# Matching a Mixed-Charge Surface: A Minibinder against an Endo-arabinase

Some protein surfaces offer a binder one broad greasy patch. This one does not. It sets a helix crowded with both acidic and basic side chains beside an exposed strand that has little hydrophobic surface, so a binder must pair charges correctly, line up its backbone with the strand, and make good use of few apolar contacts. The target is an endo-arabinase from Flavobacterium, and the binder is a minibinder of 87 residues.

Every structure and every outcome here was computed, not measured, and any of them could be wrong.

Target sequence: MNWKISICLLISLFAMESKAQNSEQENIKKLLEKESATYRSGDSKAHASCWHIQPYSRILVSTTDGNTYDIPPAEMVKISEDNTPRGGSSINTNYKISINGKTAWVSHNEESTAKDGTISYSYEIRLLEKIKKEWKLVGQSIHMYKKK

Starting binder sequence: MEVEFELEKNGKSISVEFKPKSLEEAFKNFEEVEKEFEKFLKELGEDPSLASKIMKSAKKALKKYGGDIDAVRFFAPDITVIFRYKK

On the target, the helix contributes E26, K29, K30, E33 and S36, and the strand runs from S89 to T93, with I91 as its main hydrophobic residue. E111 and K147 lie to one side, R40 and the R86–G88 loop to the other. The binder met this surface with the end of its helix 2 (A61, K64, Y65), its strand 3 (D70 to F75) and its strand 4 (I82, R84). Each mutant below was built from the reference, the best design up to that point.

## Strand 3 and helix 2 over the target strand

The first mutant was V72K/F74M, both in the binder's strand 3. It was far less likely to bind, by the model. In the reference, V72 packed against the target's I91, while F74 only grazed G88 and S89. The mutant's predicted interface was too uncertain to read new contacts from. Lysine's charge was probably a poor match for I91, though the two mutations were not separated.

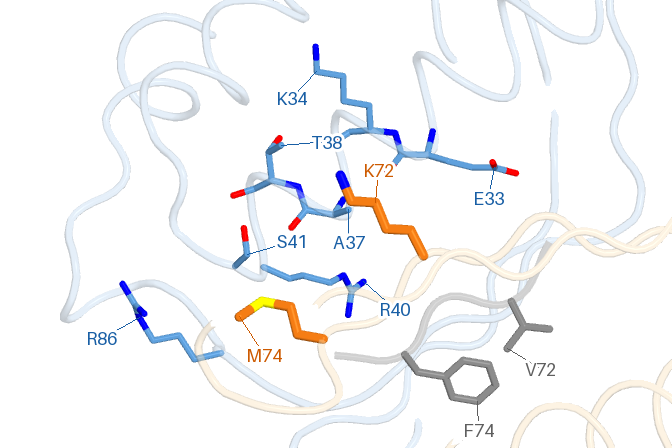
V72K and F74M, with old side chains in gray, new ones in orange and target residues E33, K34, A37, T38, R40, S41 and R86 in blue, the mutant laid onto the earlier design's pose. The close-ups each come from a single predicted structure, whose polar contacts are dashed; a bond that most other predictions lack is treated as absent in the text.

Next came Y65F/D78H/I82V, spread over helix 2, a loop and strand 4. Predicted binding was much weaker. Y65 had packed on the target's I91, T93 and E111 and hydrogen-bonded to E111; D78 had formed a salt bridge with R86; I82 had packed on E33. No dependable pose emerged for the mutant. Phenylalanine lacks the hydroxyl of tyrosine, so the bond to E111 was probably lost, but any of the three changes could have done the damage.

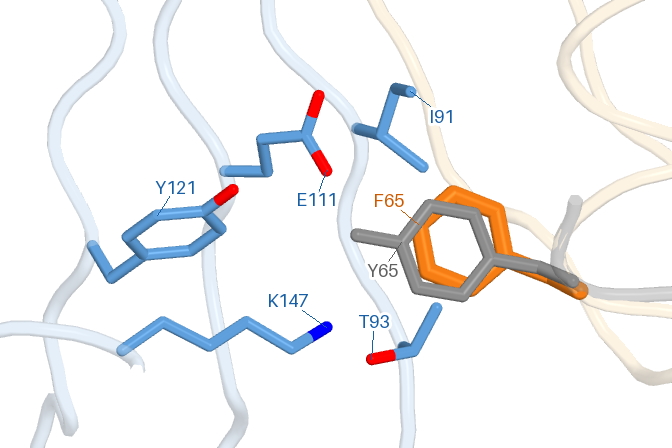
Y65F, with target residues I91, T93, E111, Y121 and K147, the mutant laid onto the earlier design's pose.

The mutant K64R/F75Y changed the end of helix 2 and the far part of strand 3. It ranked worse than the reference. K64 had paired with the target's E111, with K147 uncomfortably near, and F75 had packed across R40, G87, G88 and S89. The replacements could not be placed with confidence. Arginine kept the positive charge, so the polar hydroxyl added at position 75 may have mattered more, but the pair leaves this open.

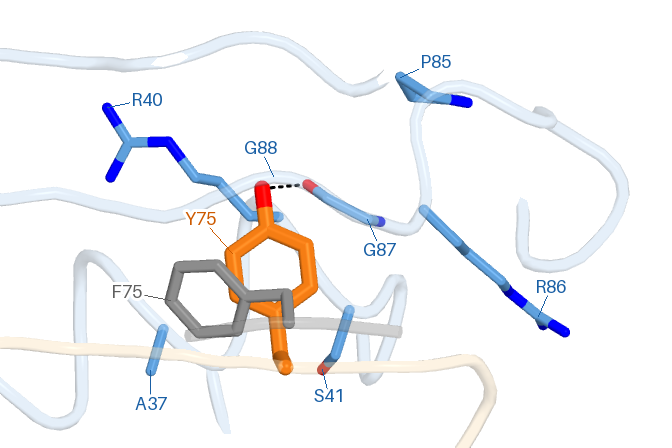
F75Y, with target residues A37, R40, S41, P85, R86, G87 and G88.

## Strand 3 between the target's helix and strand

D70E lengthened an acidic side chain at the start of strand 3. Predicted binding was essentially unchanged, and the reference stayed in place. D70 had made a salt bridge with the target's K29 and packed on Y95. E70 gave up the salt bridge and sat near the like-charged E33, but gained a hydrogen bond to Y95. The backbone bond to N92 survived, while F75 lost its packing on R40 and G88. Gains and losses may simply have offset each other.

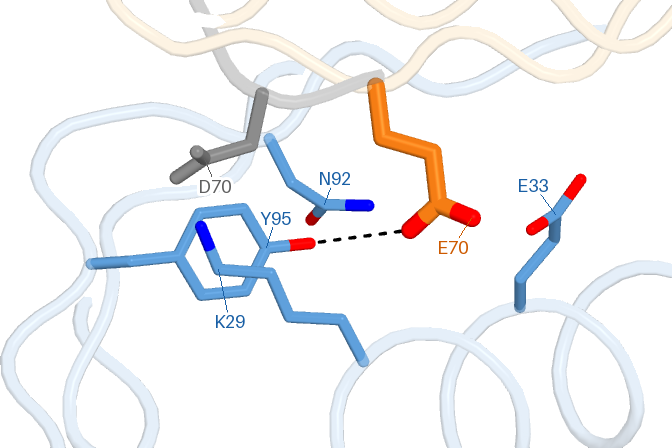
D70E, with target residues K29, E33, N92 and Y95, the old binder laid onto the new pose.

R73N/F75G replaced two large side chains in strand 3 with smaller ones. Predicted affinity was far higher, and this mutant became the reference. R73 had packed on the target's S36; N73 packed on S36 and A37 and hydrogen-bonded to E33, keeping its backbone bond to S90. G75 gave up all of the phenylalanine's packing but formed a backbone bond with G88. New hydrogen bonds also joined D68 and D70 to N94, and D78 to S41, although R84 lost its salt bridge with E33. Removing bulk probably let the strands sit closer; how much each mutation contributed is unknown.

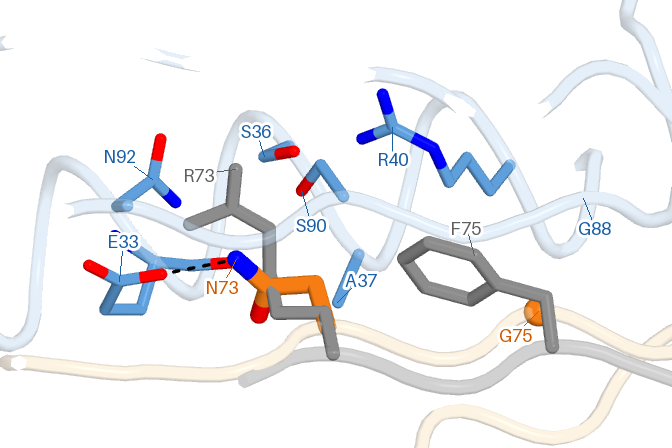
R73N and F75G, with target residues E33, S36, A37, R40, G88, S90 and N92.

K64E/Y65H returned to the end of helix 2. The mutant was predicted to bind much more weakly. Where K64 had paired with the target's E111, E64 faced it with the same charge. H65 still touched I91 and hydrogen-bonded to E111, but no longer packed on T93 or E111. The backbone bond between D68 and N94 also disappeared. Repulsion between E64 and E111 is a likely part of the cause, though not necessarily all of it.

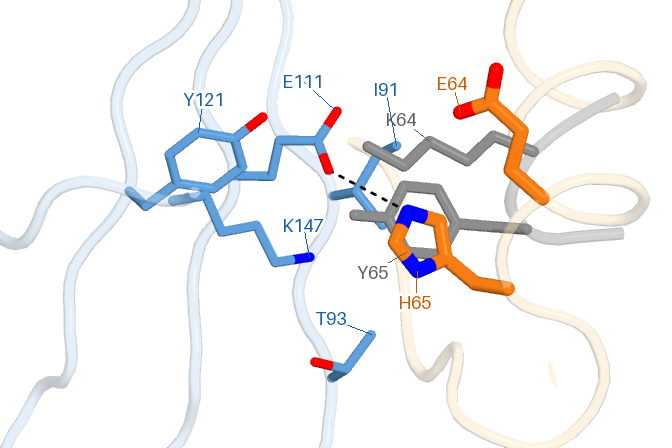
K64E and Y65H, with target residues I91, T93, E111, Y121 and K147.

D70P/I82V altered strands 3 and 4. By the model, it was far less likely to bind. In the reference, D70 held N92 through a backbone bond, reached the backbone of N94 and Y95 with its side chain, and packed on Y95, while I82 packed on E33 and A37. The mutant gave no trustworthy interface. Proline has neither the acidic group nor the usual backbone hydrogen-bonding capacity, so D70P was probably harmful, but I82V was never separated from it.

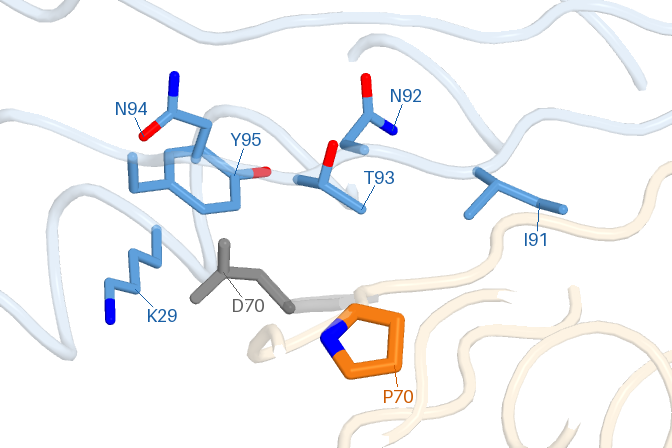
D70P, with target residues K29, I91, N92, T93, N94 and Y95.

K64E was then made alone. It ranked worse, though the drop was smaller than that of the K64E/Y65H mutant. E64 again sat near the target's E111, and it now formed a salt bridge with K147; nearby, I69 gained packing on T93. The new pairing evidently did not make up for the lost one, perhaps because of the repulsion from E111.

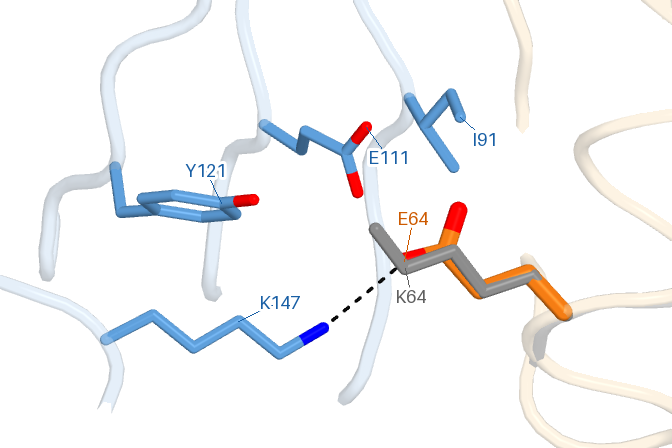
K64E, with target residues I91, E111, Y121 and K147.

A71V/I82G enlarged one small residue in strand 3 and stripped a hydrophobic one from strand 4. Predicted binding was greatly reduced. A71 had packed on the target's E33 and made a backbone bond to N92; I82 had packed on E33 and A37. Neither new residue could be placed reliably. Glycine has no side chain to replace isoleucine's packing, a plausible cost, but the share due to A71V is unknown.

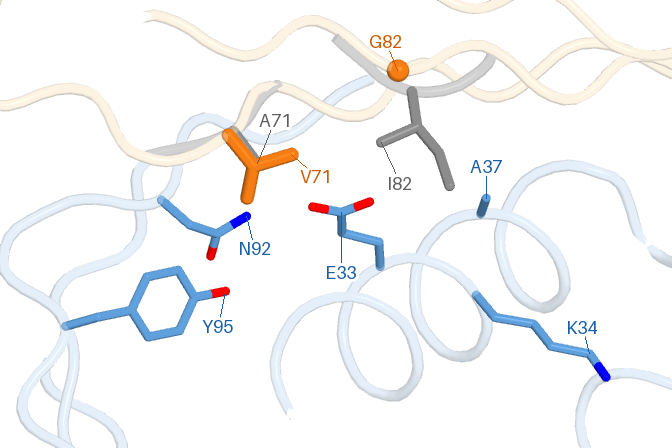
A71V and I82G, with target residues E33, K34, A37, N92 and Y95.

## The loops flanking strand 3

D68H changed the loop that leads into strand 3. Predicted affinity was about the same, so the reference did not change. D68 had packed on the target's N94 and bonded to it through its backbone. H68 kept the backbone bond and added another hydrogen bond to N94, while R84 stopped packing on K30. The side chain's identity seems to matter little when the backbone bond is kept.

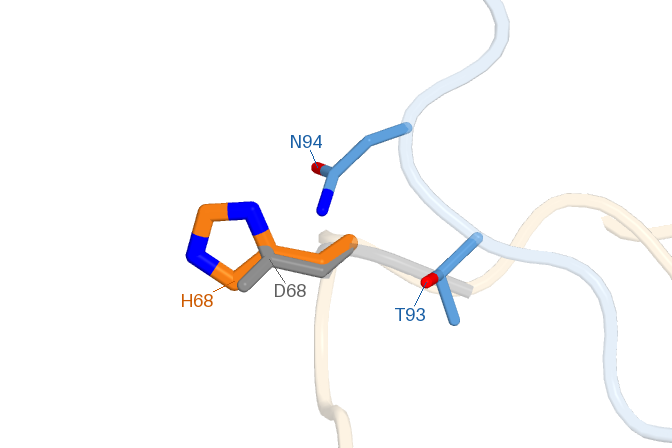
D68H, with target residues T93 and N94.

P77G changed the loop beyond strand 3. This mutant ranked better and became the reference. P77 had packed on the target's R86; G77 made only marginal contact there. Elsewhere, T80 gained a hydrogen bond to S41, and R84 regained its salt bridge with E33. In exchange, N73 lost its bond to E33 and D78 its backbone bond to S41. Glycine is more flexible than proline, which may have let the neighboring residues settle better.

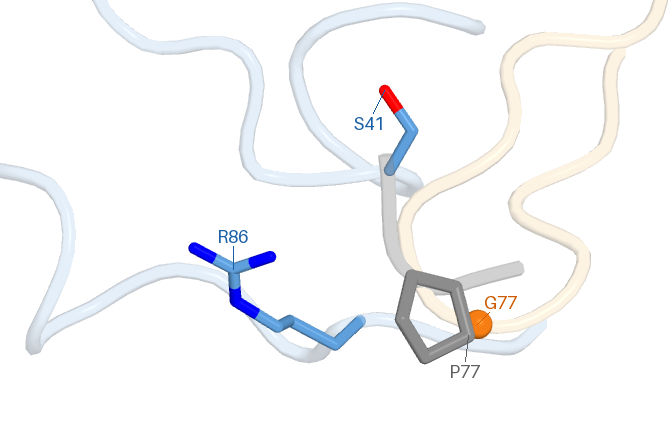
P77G, with target residues S41 and R86.

N73K put a long, positively charged side chain in the middle of strand 3. Predicted binding was far weaker. The contacts do not readily explain this: K73 kept the packing on the target's E33, S36 and A37 and the bonds to S90, and added a hydrogen bond to N92 and a salt bridge with E110. The one clear loss was the backbone bond between D68 and N94.

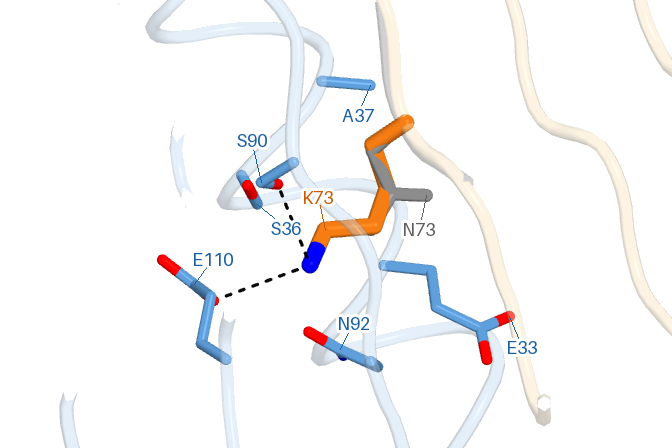
N73K, with target residues E33, S36, A37, S90, N92 and E110.

D68E lengthened the acidic side chain in the loop before strand 3. The model saw no real difference from the reference, which was kept. E68 packed on the target's N94 and held the backbone bond to it, just as D68 had. With charge and contacts both preserved, a neutral result is unsurprising.

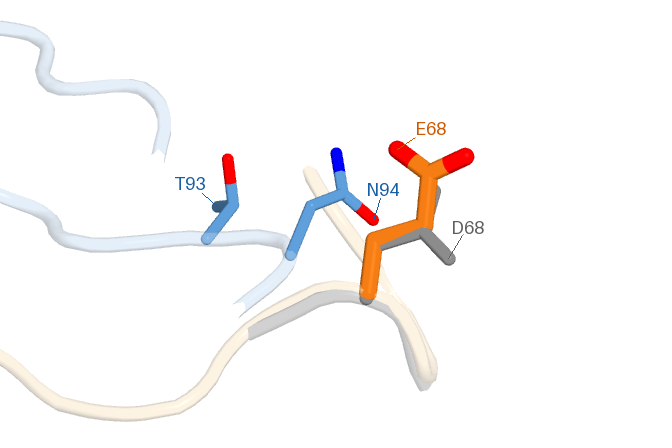
D68E, with target residues T93 and N94.

A71V/G75K/D78Q changed two strand 3 residues and one in the following loop. The mutant ranked far worse. A71 had packed on the target's E33 and bonded to N92 through its backbone, G75 had made a backbone bond to G88, and D78 had packed on R86. The mutant's pose was too unsure to interpret. Lysine's bulk at position 75 may have been hard to fit, but the three effects cannot be told apart.

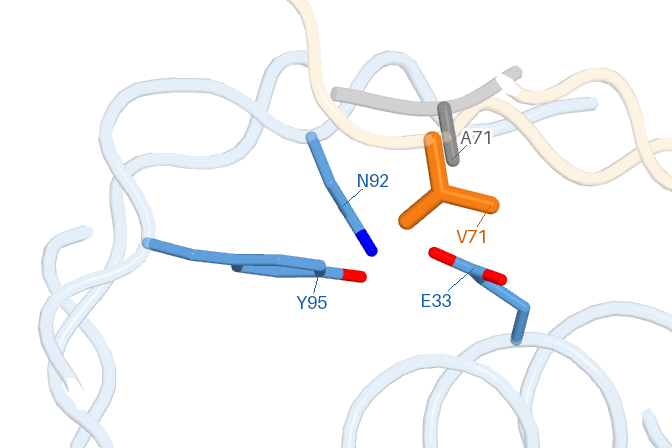
A71V, with target residues E33, N92 and Y95, the mutant laid onto the earlier design's pose.

I69L/D70E/K86E changed the start of strand 3, the loop just before it and strand 4. The mutant was more likely to bind, by the model, and became the reference. E70 kept the backbone bond to the target's N92, packed on N92, T93, N94 and Y95, and bonded to the backbone of Y95 through its side chain. L69 touched the strand only lightly, whereas I69 had packed on I91. K86 had paired with E26; E86 faced it with a like charge. The longer reach of E70 probably outweighed these losses, though the mutations were tested only together.

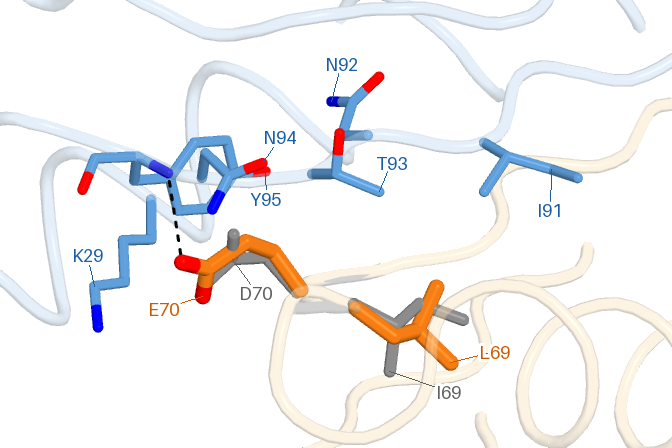
I69L and D70E, with target residues K29, I91, N92, T93, N94 and Y95.

## Helix 2 away from the target

M55I swapped one hydrophobic residue for another in helix 2. Predicted binding was unchanged, and the reference stood. Neither side chain had a steady contact with the target, which fits the result. The backbone bond between G77 and R86 was lost, without visible consequence.

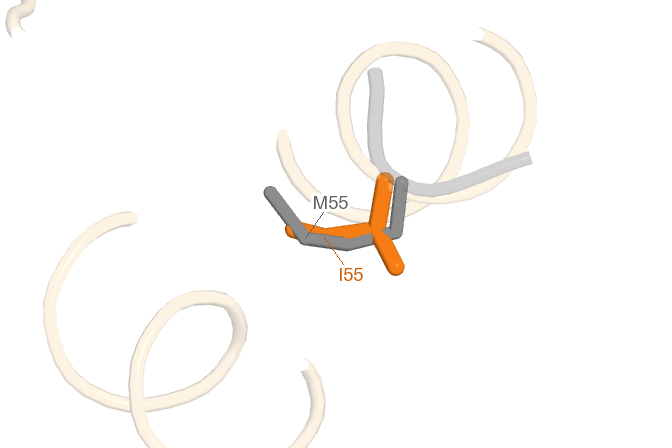
M55I, with no target residue close enough to be drawn.

The overall best design was therefore the I69L/D70E/K86E mutant, which also carried R73N, F75G and P77G. Its predicted binding was far stronger than that of the starting design.

Final binder sequence: MEVEFELEKNGKSISVEFKPKSLEEAFKNFEEVEKEFEKFLKELGEDPSLASKIMKSAKKALKKYGGDLEAVNFGAGDITVIFRYEK

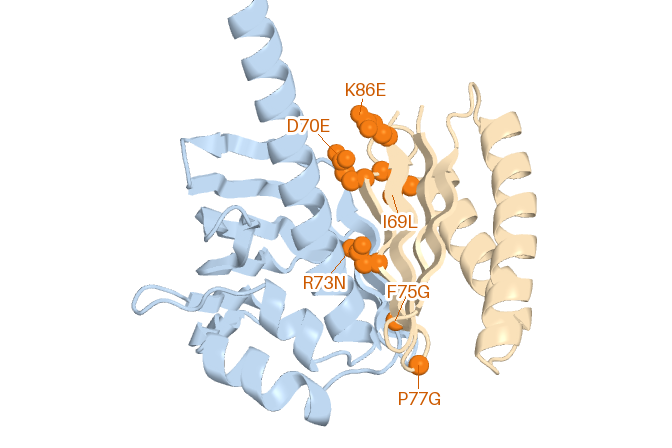
The whole final complex, with the target in pale blue, the binder in pale orange and the side chains that differ from the start as orange spheres.

## What this site wants from a binder

The predictions favor a strand 3 that lies close along the target strand, held by backbone bonds from D68, E70, A71, N73 and G75. Small or compact residues suited its middle. N73 and G75 arrived together, so their shares are unknown, but lysine at 73 was strongly disfavored on its own. Position 70 favors an acidic side chain: aspartate and glutamate were equivalent in the starting design, and proline appeared only in a mutant that fared badly. Position 68 tolerated aspartate, glutamate and histidine.

At the end of helix 2, position 64 favors a positive charge facing E111; glutamate there was unfavorable even alone. Y65 packs on I91 and bonds to E111, and both mutants that replaced it did much worse, though never with that change alone. Keeping V72, A71 and I82 is likewise prudent rather than proven. On strand 4, R84 pairs with E26 and E33. In the loop at 77, flexible glycine was favored over proline.

What to avoid, by these predictions, is negative charge near E111 and added bulk along the middle of strand 3. A new salt bridge is no guarantee either: K64E and N73K each gained one and still ranked worse.